Designing an antibody against an Ideonella dechloratans N-acetyltransferase

The starting design is an antibody Fv whose heavy chain lies along a strand of the target, an N-acetyltransferase from Ideonella dechloratans, while its light chain rests on a helix. Every structure and binding outcome here is computed, and none is measured.

Target: MSESTEPVIVHNAAASRFETKVNGLLCVASYHLHNGVMDMVHTGVPPALEGRGIAGRLVAAALDHARAQGLKVRPSCSYVAVYMRRHPDTLDLQTR

Starting design: VH: QVQLVQSGAEVKKPGSSVKVSCKASGYGIIESYINWVRQAPGQGLEWIGQIYISQGYTNYNAKFQGRVTITVDKSTTTAYMELSSLRSEDTAVYFCAGGNYSDSTSPLEYWGQGTTVTVSS VL: DIQMTQSPSSLSASVGDRVTITCKASQDIDDYLAWYQQKPGKAPKFLIYYADLLAWGVPDRFSGSGSGTDFTLTISSLQPEDFATYFCQQYDSLPKTFGQGTKLEIK

Modelled complex:
């Protein structure tokens, strides 16, 4: 019997972040939006939720949003920089 | 921008304890680890442990287990490292440090200014 | 614990030289390696992560390479401000561990 479900990613535009809550614990991918650039500045996954791929799903949702909105992405967060390098189909979004 | 500001220098006697503070500020900081790293005079860097601010979850270097306690006041986003049973070899600069990706194994992207702790008889 | 061994422990070079510093891990750490620059009396400065990605604001004369157990930091054209001690650090597993440092002196 499987109890696992994929977390629902929510874009909390008021807080400038993509987020999900798993077992009451908040996971985030935060950004600053300026002149058509989504500057992704922080990715946070609580200790109990590490190793589940949640950070990657948050970043993927943010990059999907940037593409849909015609935004470029600045990967100030090291996780985002590595994610985009490892997912070359996202590199067209990247800016300095 | 994340900034880490540490408490001032300490002079301690062997057998006593020291508690160093690290005030963190910046976007998203509550969902982050604060790490503690020390550097003895003329020597390399040694990781002591870390705490996740919002939850108080800690990991320690086994070399310090039993002598170190890392705590946090999340209302002020201030981490504390307390090292007990001090010896002369604990003389070092103690840094707090963190990263923009808050995995327990992430690199240390930003650093506090350091706190000198001197242990002398 | 993963042991990180740097070589050389110190070196002297002239402005304009190409400088290479190596770092070896006691076990495979994939590409989870960072490099830091530290000047006397200062905190370490974050230079490189994931073995070869430059941190924000780091000049492109700095580069990193390697994976597994063998890594290098290269400065392609040494500048006077590059006088410092350089540390590698693995972040594949806890405890985080650093190399013993390489002191770069400009002569």
């Amino acid at each position: 019997m499987s109890e696992s479900t994929e977390p629902v990613i929510v874009h909390n535009a008021a807080a400038s972040r993509f987020e999900t809550k798993v077992n009451g614990l908040l996971c985030v991918a935060s950004y600053h939006l300026h002149n058509g650039v989504m500057d992704m500045v922080h990715t946070g996954v609580p200790p109990a939720l590490e190793g589940r791929g949640i950070a990657g799903r948050l970043v993927a949702a943010a990059l999907d949003h940037a593409r849909a909105q015609g935004l470029k992405v600045r990967p100030s967060c090291s996780y985002v920089a590595v994610y985009m390098r490892r997912h070359p189909d996202t590199l067209d979004l990247q800016t300095r | 921008q994340v900034q880490l500001v540490q408490s001032g220098a300490e002079v301690k006697k062997p057998g006593s304890s020291v508690k160093v503070s690290c005030k963190a500020s910046g976007y998203g900081i509550i969902e982050s680890y604060i790490n503690w790293v020390r550097q003895a005079p003329g020597q390399g860097l040694e990781w002591i442990g870390q705490i996740y601010i919002s939850q108080g979850y800690t990991n320690y270097n086994a070399k310090f287990q039993g002598r170190v306690t890392i705590t946090v006041d999340k209302s002020t986003t201030t981490a504390y490292m307390e090292l007990s049973s001090l010896r002369s070899e604990d003389t070092a600069v103690y840094f707090c440090a963190g990263g923009n990706y808050s995995d327990s194994t992430s690199p240390l992207e930003y650093w506090g200014q350091g706190t000198t702790v001197t242990v002398s008889s | 614990d993963i042991q990180m061994t740097q070589s050389p422990s110190s070196l002297s070079a002239s402005v304009g030289d190409r400088v290479t510093i190596t770092c070896k891990a006691s076990q495979d750490i994939d590409d989870y390696l960072a490099w830091y620059q530290q000047k006397p009396g200062k905190a370490p400065k974050f230079l490189i992560y994931y073995a070869d990605l430059l941190a924000w604001g780091v000049p492109d004369r700095f580069s990193g390479s390697g994976s597994g157990t063998d890594f290098t930091l290269t400065i392609s054209s040494l500048q006077p401000e590059d006088f410092a001690t350089y540390f590698c650090q693995q972040y594949d597993s806890l405890p985080k561990t650093f190399g013993q440092g390489t002191k770069l002196e400009i002569k």

Numbering runs sequentially along each chain. Antibody residues are labelled heavy or light, and unlabelled residues belong to the target.

Heavy CDR-H1 and CDR-H3 hydrogen-bond to the strand at H42 and T43, and CDR-H3 also reaches E50 and S78. Heavy Y52 and heavy Y57 lean on the loop and helix start around P47. Light CDR-L2 covers V82, R85 and R86. Each candidate is compared with the template, the best design so far.

Problem. What does light Y50K + light D52Y do in CDR-L2?

Solution. The candidate is predicted to bind more weakly. In the template, light Y50 lies against V82 and R86, and light D52 forms a salt bridge with R85. The mutant has no reliable pose to inspect, but trading an acid for added positive charge plausibly suits these arginines poorly. The template stays.

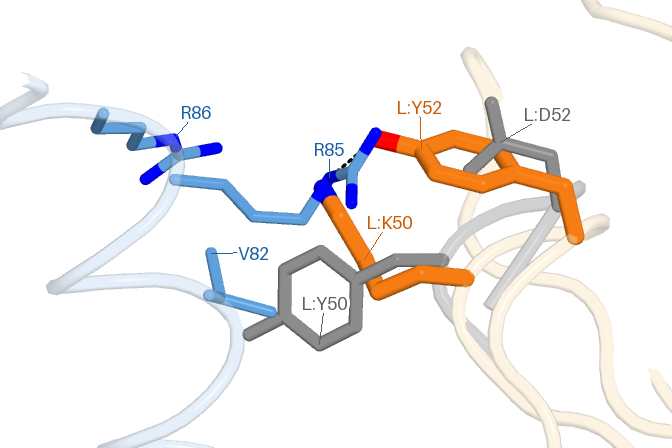
Light Y50K + light D52Y near V82, R85 and R86, with old side chains gray, new ones orange and target residues blue. Throughout, dashed lines are the polar contacts of just the one model drawn; the text goes by what most predictions agree on, which may be fewer bonds.

Problem. How does heavy E31M + heavy Q55R fare in CDR-H1 and CDR-H2?

Solution. The pair is predicted to be very harmful and is dropped. Heavy E31 bonds to H42 through its backbone, and heavy Q55 only grazes L25 and P47. The mutant cannot be placed with confidence, and those old contacts do not explain the loss.

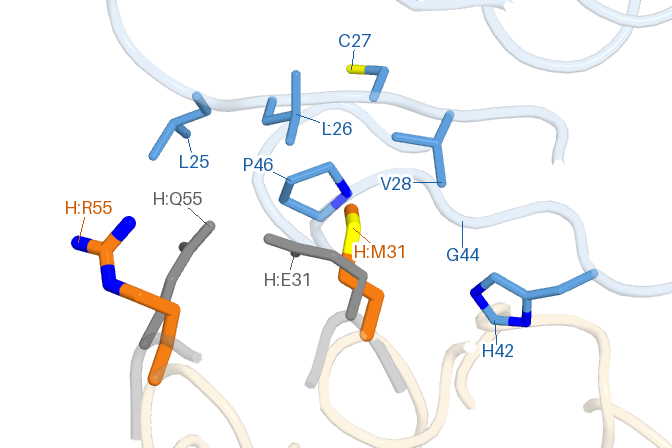
Heavy E31M + heavy Q55R with L26, V28, H42, P46 and neighboring target residues.

Problem. What follows from heavy E31Y + heavy N100S, in CDR-H1 and CDR-H3?

Solution. This candidate is predicted to bind far more tightly and becomes the template. Heavy Y31 keeps the backbone bond to H42 and lays its ring on L26 and V28, a greasy patch that suits an aromatic better than an acid. Heavy S100 retains the asparagine's contacts with H42, T43 and C77, and adds hydrogen bonds to the backbone and side chain of S78. Either mutation, or both, could account for the gain.

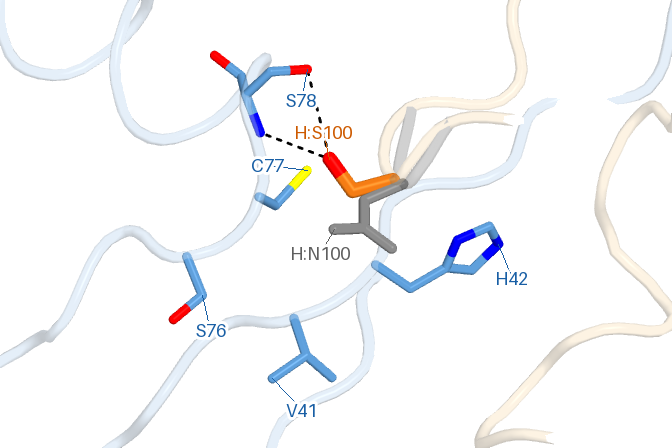
Heavy N100S with V41, H42, S76, C77 and S78.

Problem. What happens with larger side chains in each heavy loop, heavy S32H + heavy Y52W + heavy S102L?

Solution. The set is computed to be strongly unfavorable and is discarded. Before mutation, heavy S32 brushes H42, heavy Y52 covers V45, P46 and P47, and heavy S102 pairs its backbone with that of T43. Crowding is possible, but without a dependable pose no single mutation can be blamed.

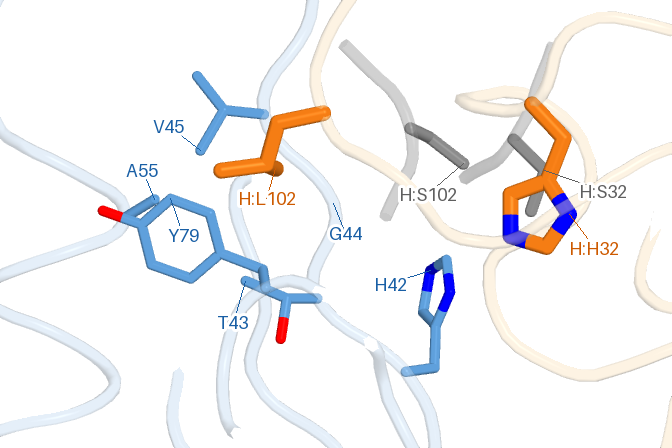
Heavy S102L and heavy S32H beside the stretch from H42 to V45, with A55 and Y79.

Problem. What is the effect of heavy Y27F + light D52W, in CDR-H1 and CDR-L2?

Solution. It is predicted to be neutral, so the template stands. Heavy Y27 touches H32, V41 and H42, whereas the phenylalanine touches S30 and H32. Light W52 gives up the salt bridge and rests against R85, as aromatic rings often do with arginine. That packing may substitute for the charge pair.

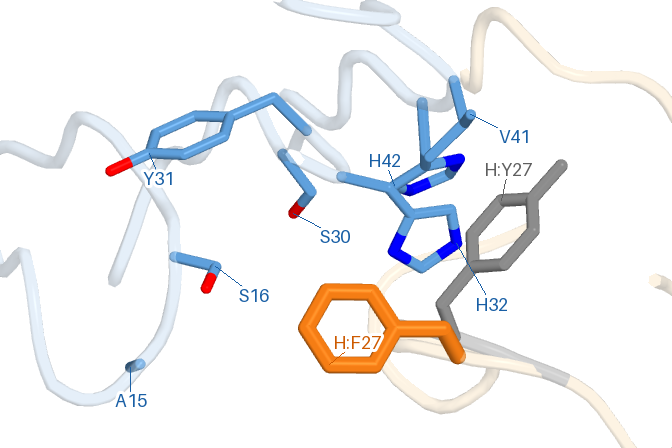
Heavy Y27F among target residues including S30, H32, V41 and H42.

Problem. How do smaller side chains fare in heavy Q55G + heavy S100A + light L33V?

Solution. They are predicted to be highly deleterious and are not kept. Heavy Q55 is marginal to the interface, and light L33 has no consistent target contact. Alanine lacks the hydroxyl that heavy S100 offers to S78, making it a natural suspect, though no trustworthy pose is available to check.

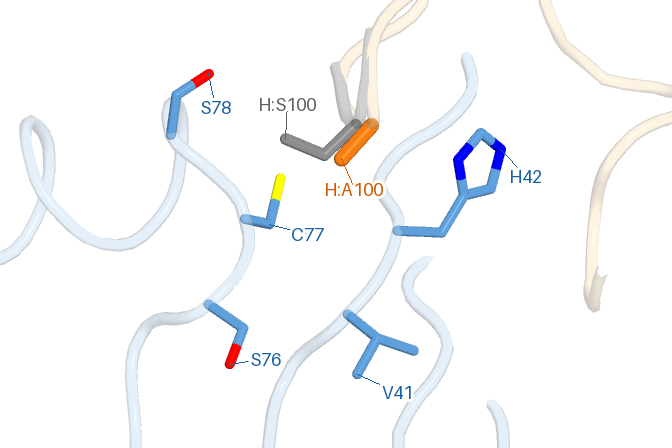
Heavy S100A near H42, C77 and S78.

Problem. What comes of heavy G28S + heavy Q55D, in CDR-H1 and CDR-H2?

Solution. The pair is predicted to be beneficial and is carried forward. Heavy G28 only skims H42 in the template, whereas serine packs against it and hydrogen-bonds to S30. Heavy D55 stays at the fringe near P46 and P47, much as glutamine did. The contacts point toward the serine, although it is not tested alone.

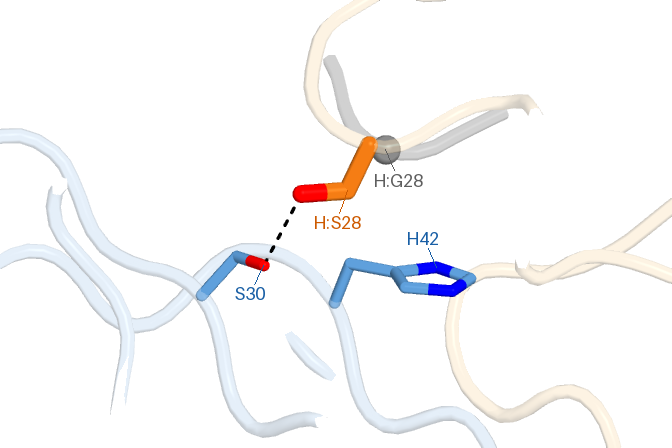
Heavy G28S with S30 and H42.

Problem. How does CDR-H3 respond to heavy S100Y + heavy D103Y?

Solution. The candidate is predicted to bind much more weakly and is set aside. Heavy Y100 packs against V41 and C77 but loses the bonds to S78 and H42. Heavy Y103 removes a like-charge pairing with E50 and bonds to the G51 backbone. Heavy S102 picks up H42, while contacts with A55 and R96 disappear elsewhere. The lost serine bonds may outweigh the charge relief.

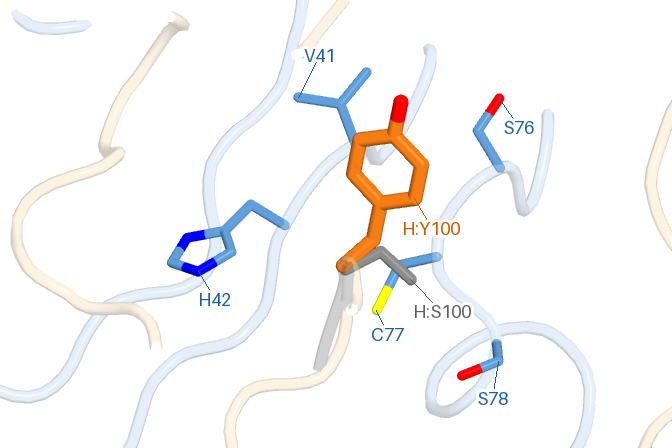
Heavy S100Y with V41, H42, C77 and S78.

Problem. What about light Y32W + light D52Y, in CDR-L1 and CDR-L2?

Solution. The pair is predicted to be harmless but no improvement, leaving the template unchanged. Light W32 settles on V82 and R86, where tyrosine only grazed R86, and light D30 gains a salt bridge to R86. Light Y52 loses the bridge to R85, so gains and losses may cancel. Its tolerance here casts suspicion on light Y50K in the first candidate.

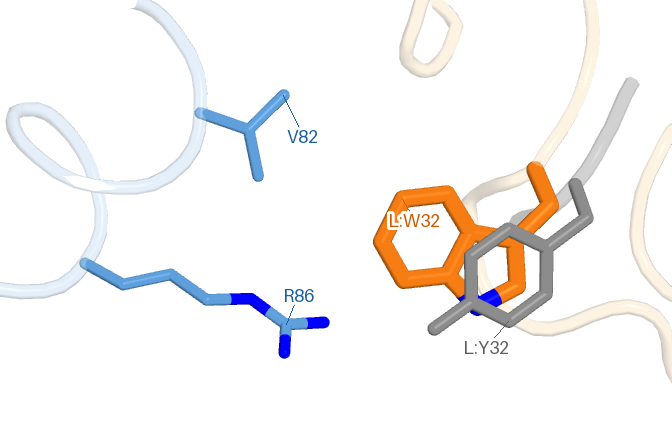
Light Y32W with V82 and R86.

Problem. Where does heavy S102A + light Y32E + light L53F lead, spanning CDR-H3, CDR-L1 and CDR-L2?

Solution. It is predicted to be helpful, and all three mutations enter the template. Heavy A102 extends backbone pairing from T43 to V45. Light F53 spreads over A81, V82 and R85, where leucine packed only against R85, and a broad ring suits that partly nonpolar helix face. Light E32 makes no lasting contact, and heavy Y101 lets go of A55. The credit cannot be divided.

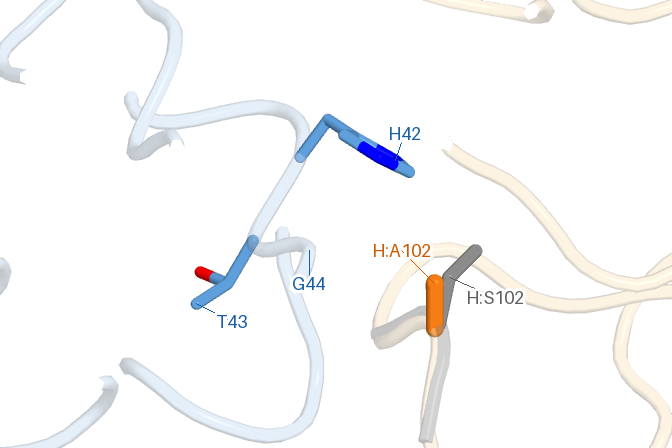
Heavy S102A beside H42, T43 and G44.

Problem. What does removing hydroxyls with heavy Y31F + heavy S100A do?

Solution. The result is computed to be very unfavorable, and the template is retained. Heavy F31 reproduces the tyrosine's contacts with L26, V28 and H42. Heavy A100 keeps H42, T43 and C77 but loses its hydrogen bonds to S78. That difference suggests the serine hydroxyl is the important one.

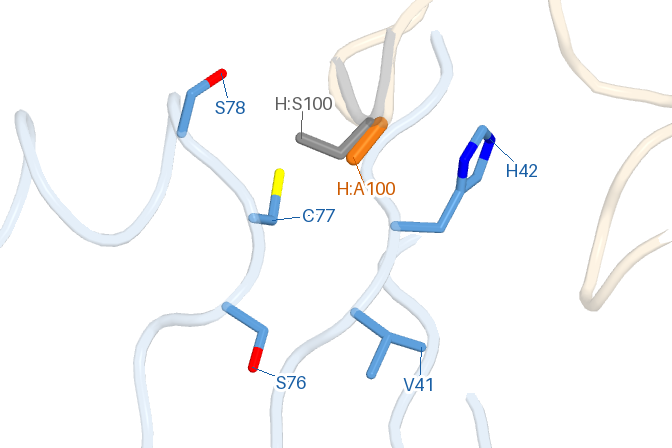
Heavy S100A with the target's V41, H42, S76, C77 and S78.

Problem. How does heavy Y27N + heavy P107D play out in CDR-H1 and CDR-H3?

Solution. The predicted effect is neutral, and neither mutation is adopted. Heavy Y27 now bonds to the backbones of A15 and S16 and packs against S30, H32 and V41, but asparagine keeps only H32. Heavy D107 bonds to S78, which proline merely grazed, while heavy S100 loses its bond to the S78 side chain. The aspartate may be standing in as partner.

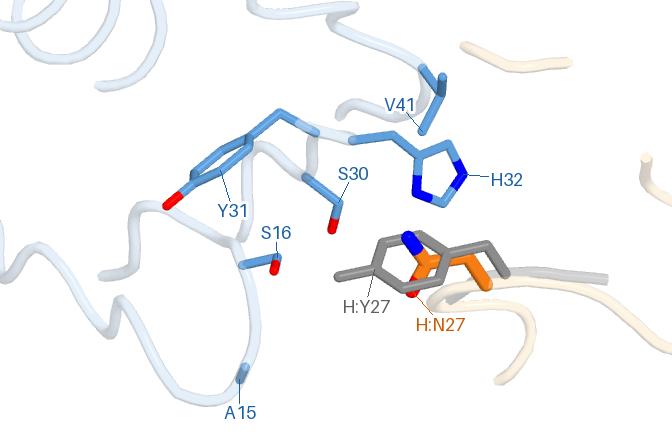
Heavy Y27N with A15, S16, S30, H32, V41 and their surroundings.

Problem. What does heavy G99S + heavy S104P do within CDR-H3?

Solution. This is predicted to be harmful, so the template holds. Heavy S99, like glycine, hardly touches the target. Heavy S104 bonds to E50 through both backbone and side chain, while proline, lacking an amide hydrogen and a hydroxyl, can only rest against it. Heavy A102 also loses V45 and heavy Y33 loses P47, suggesting a wider shift.

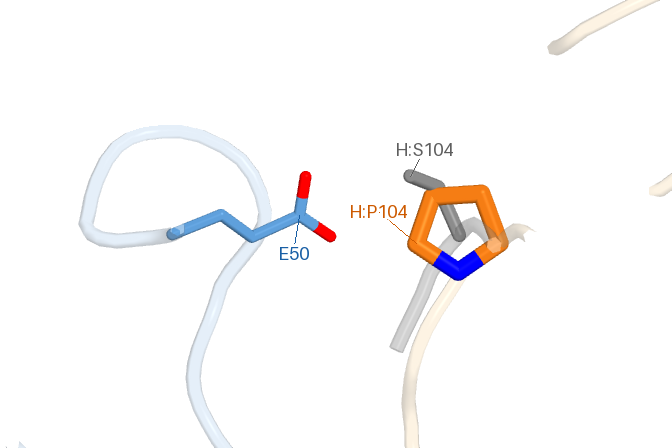
Heavy S104P next to E50.

Problem. What results from heavy Y52H + heavy S104N, in CDR-H2 and CDR-H3?

Solution. Binding is predicted to be much weaker, and the pair is dropped. Heavy H52 keeps P47 but loses P46, and heavy N104 scarcely reaches E50, despite being able to donate hydrogen bonds. Heavy S100 loses a bond to S78, and heavy A102 its bond to V45. New contacts with H42, G44 and P47 apparently do not compensate.

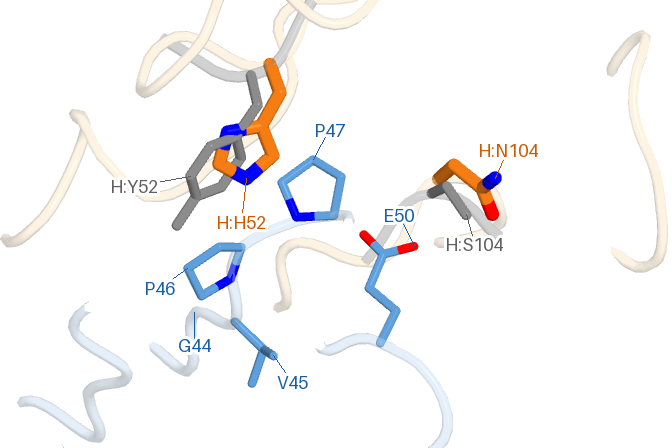
Heavy Y52H + heavy S104N with G44, V45, P46, P47 and E50.

Problem. How does heavy Y27E + heavy A102K + light Y50F fare across CDR-H1, CDR-H3 and CDR-L2?

Solution. It is predicted to be neutral and does not replace the template. Heavy E27 gives up the tyrosine's contacts except a faint touch on H32, and light F50 keeps V82 but loses R86. Heavy K102 stays bonded to T43 and V45 and stretches over A55 and Y79, perhaps offsetting those losses. Length alone therefore seems no obstacle at heavy position 102.

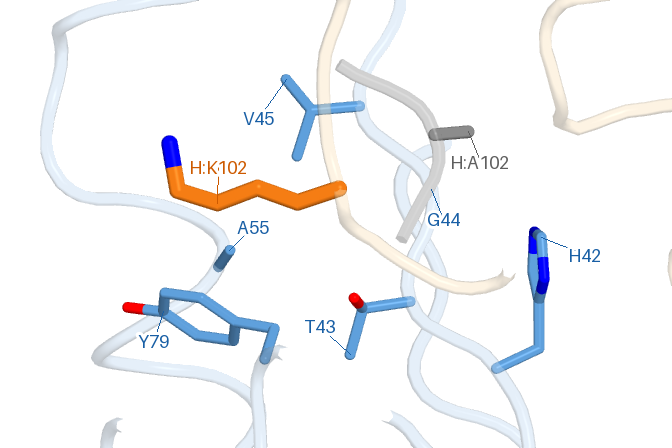
Heavy A102K with T43, V45, A55, Y79 and nearby target residues.

The best design carries heavy G28S + heavy E31Y + heavy Q55D + heavy N100S + heavy S102A + light Y32E + light L53F. It is predicted to bind far more tightly than the start, with a confidently modelled interface.

Final design: VH: QVQLVQSGAEVKKPGSSVKVSCKASGYSIIYSYINWVRQAPGQGLEWIGQIYISDGYTNYNAKFQGRVTITVDKSTTTAYMELSSLRSEDTAVYFCAGGSYADSTSPLEYWGQGTTVTVSS VL: DIQMTQSPSSLSASVGDRVTITCKASQDIDDELAWYQQKPGKAPKFLIYYADFLAWGVPDRFSGSGSGTDFTLTISSLQPEDFATYFCQQYDSLPKTFGQGTKLEIK

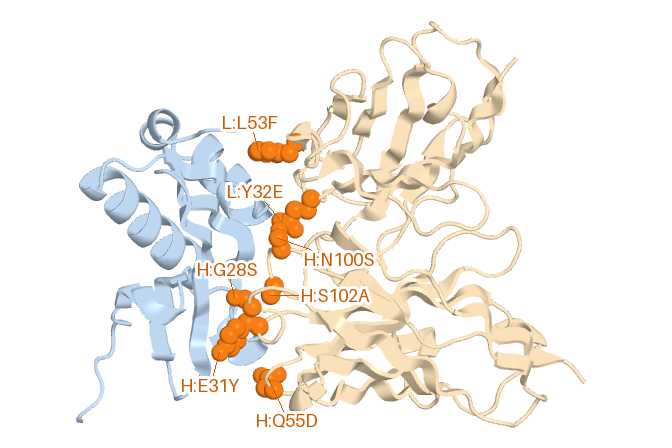
The final complex, with the target pale blue, the antibody pale orange and side chains that differ from the start as orange spheres.

The predictions favor a CDR-H3 that pairs its backbone with T43 and V45, flanked by small hydroxyl side chains: heavy S100 for S78 and heavy S104 for E50. They also favor aromatic rings on nonpolar patches, with heavy Y31 over L26 and V28, heavy Y52 over P46 and P47, and light F53 over A81 and V82. A small polar residue at heavy 28 suits S30 and H42. Heavy 27 and light 52 appear more forgiving, though every mutation was tested in combination.

The predictions argue against replacing heavy S100, heavy S104 or heavy Y52, since every such candidate lost ground, and more tentatively against positive charge near R85 and R86.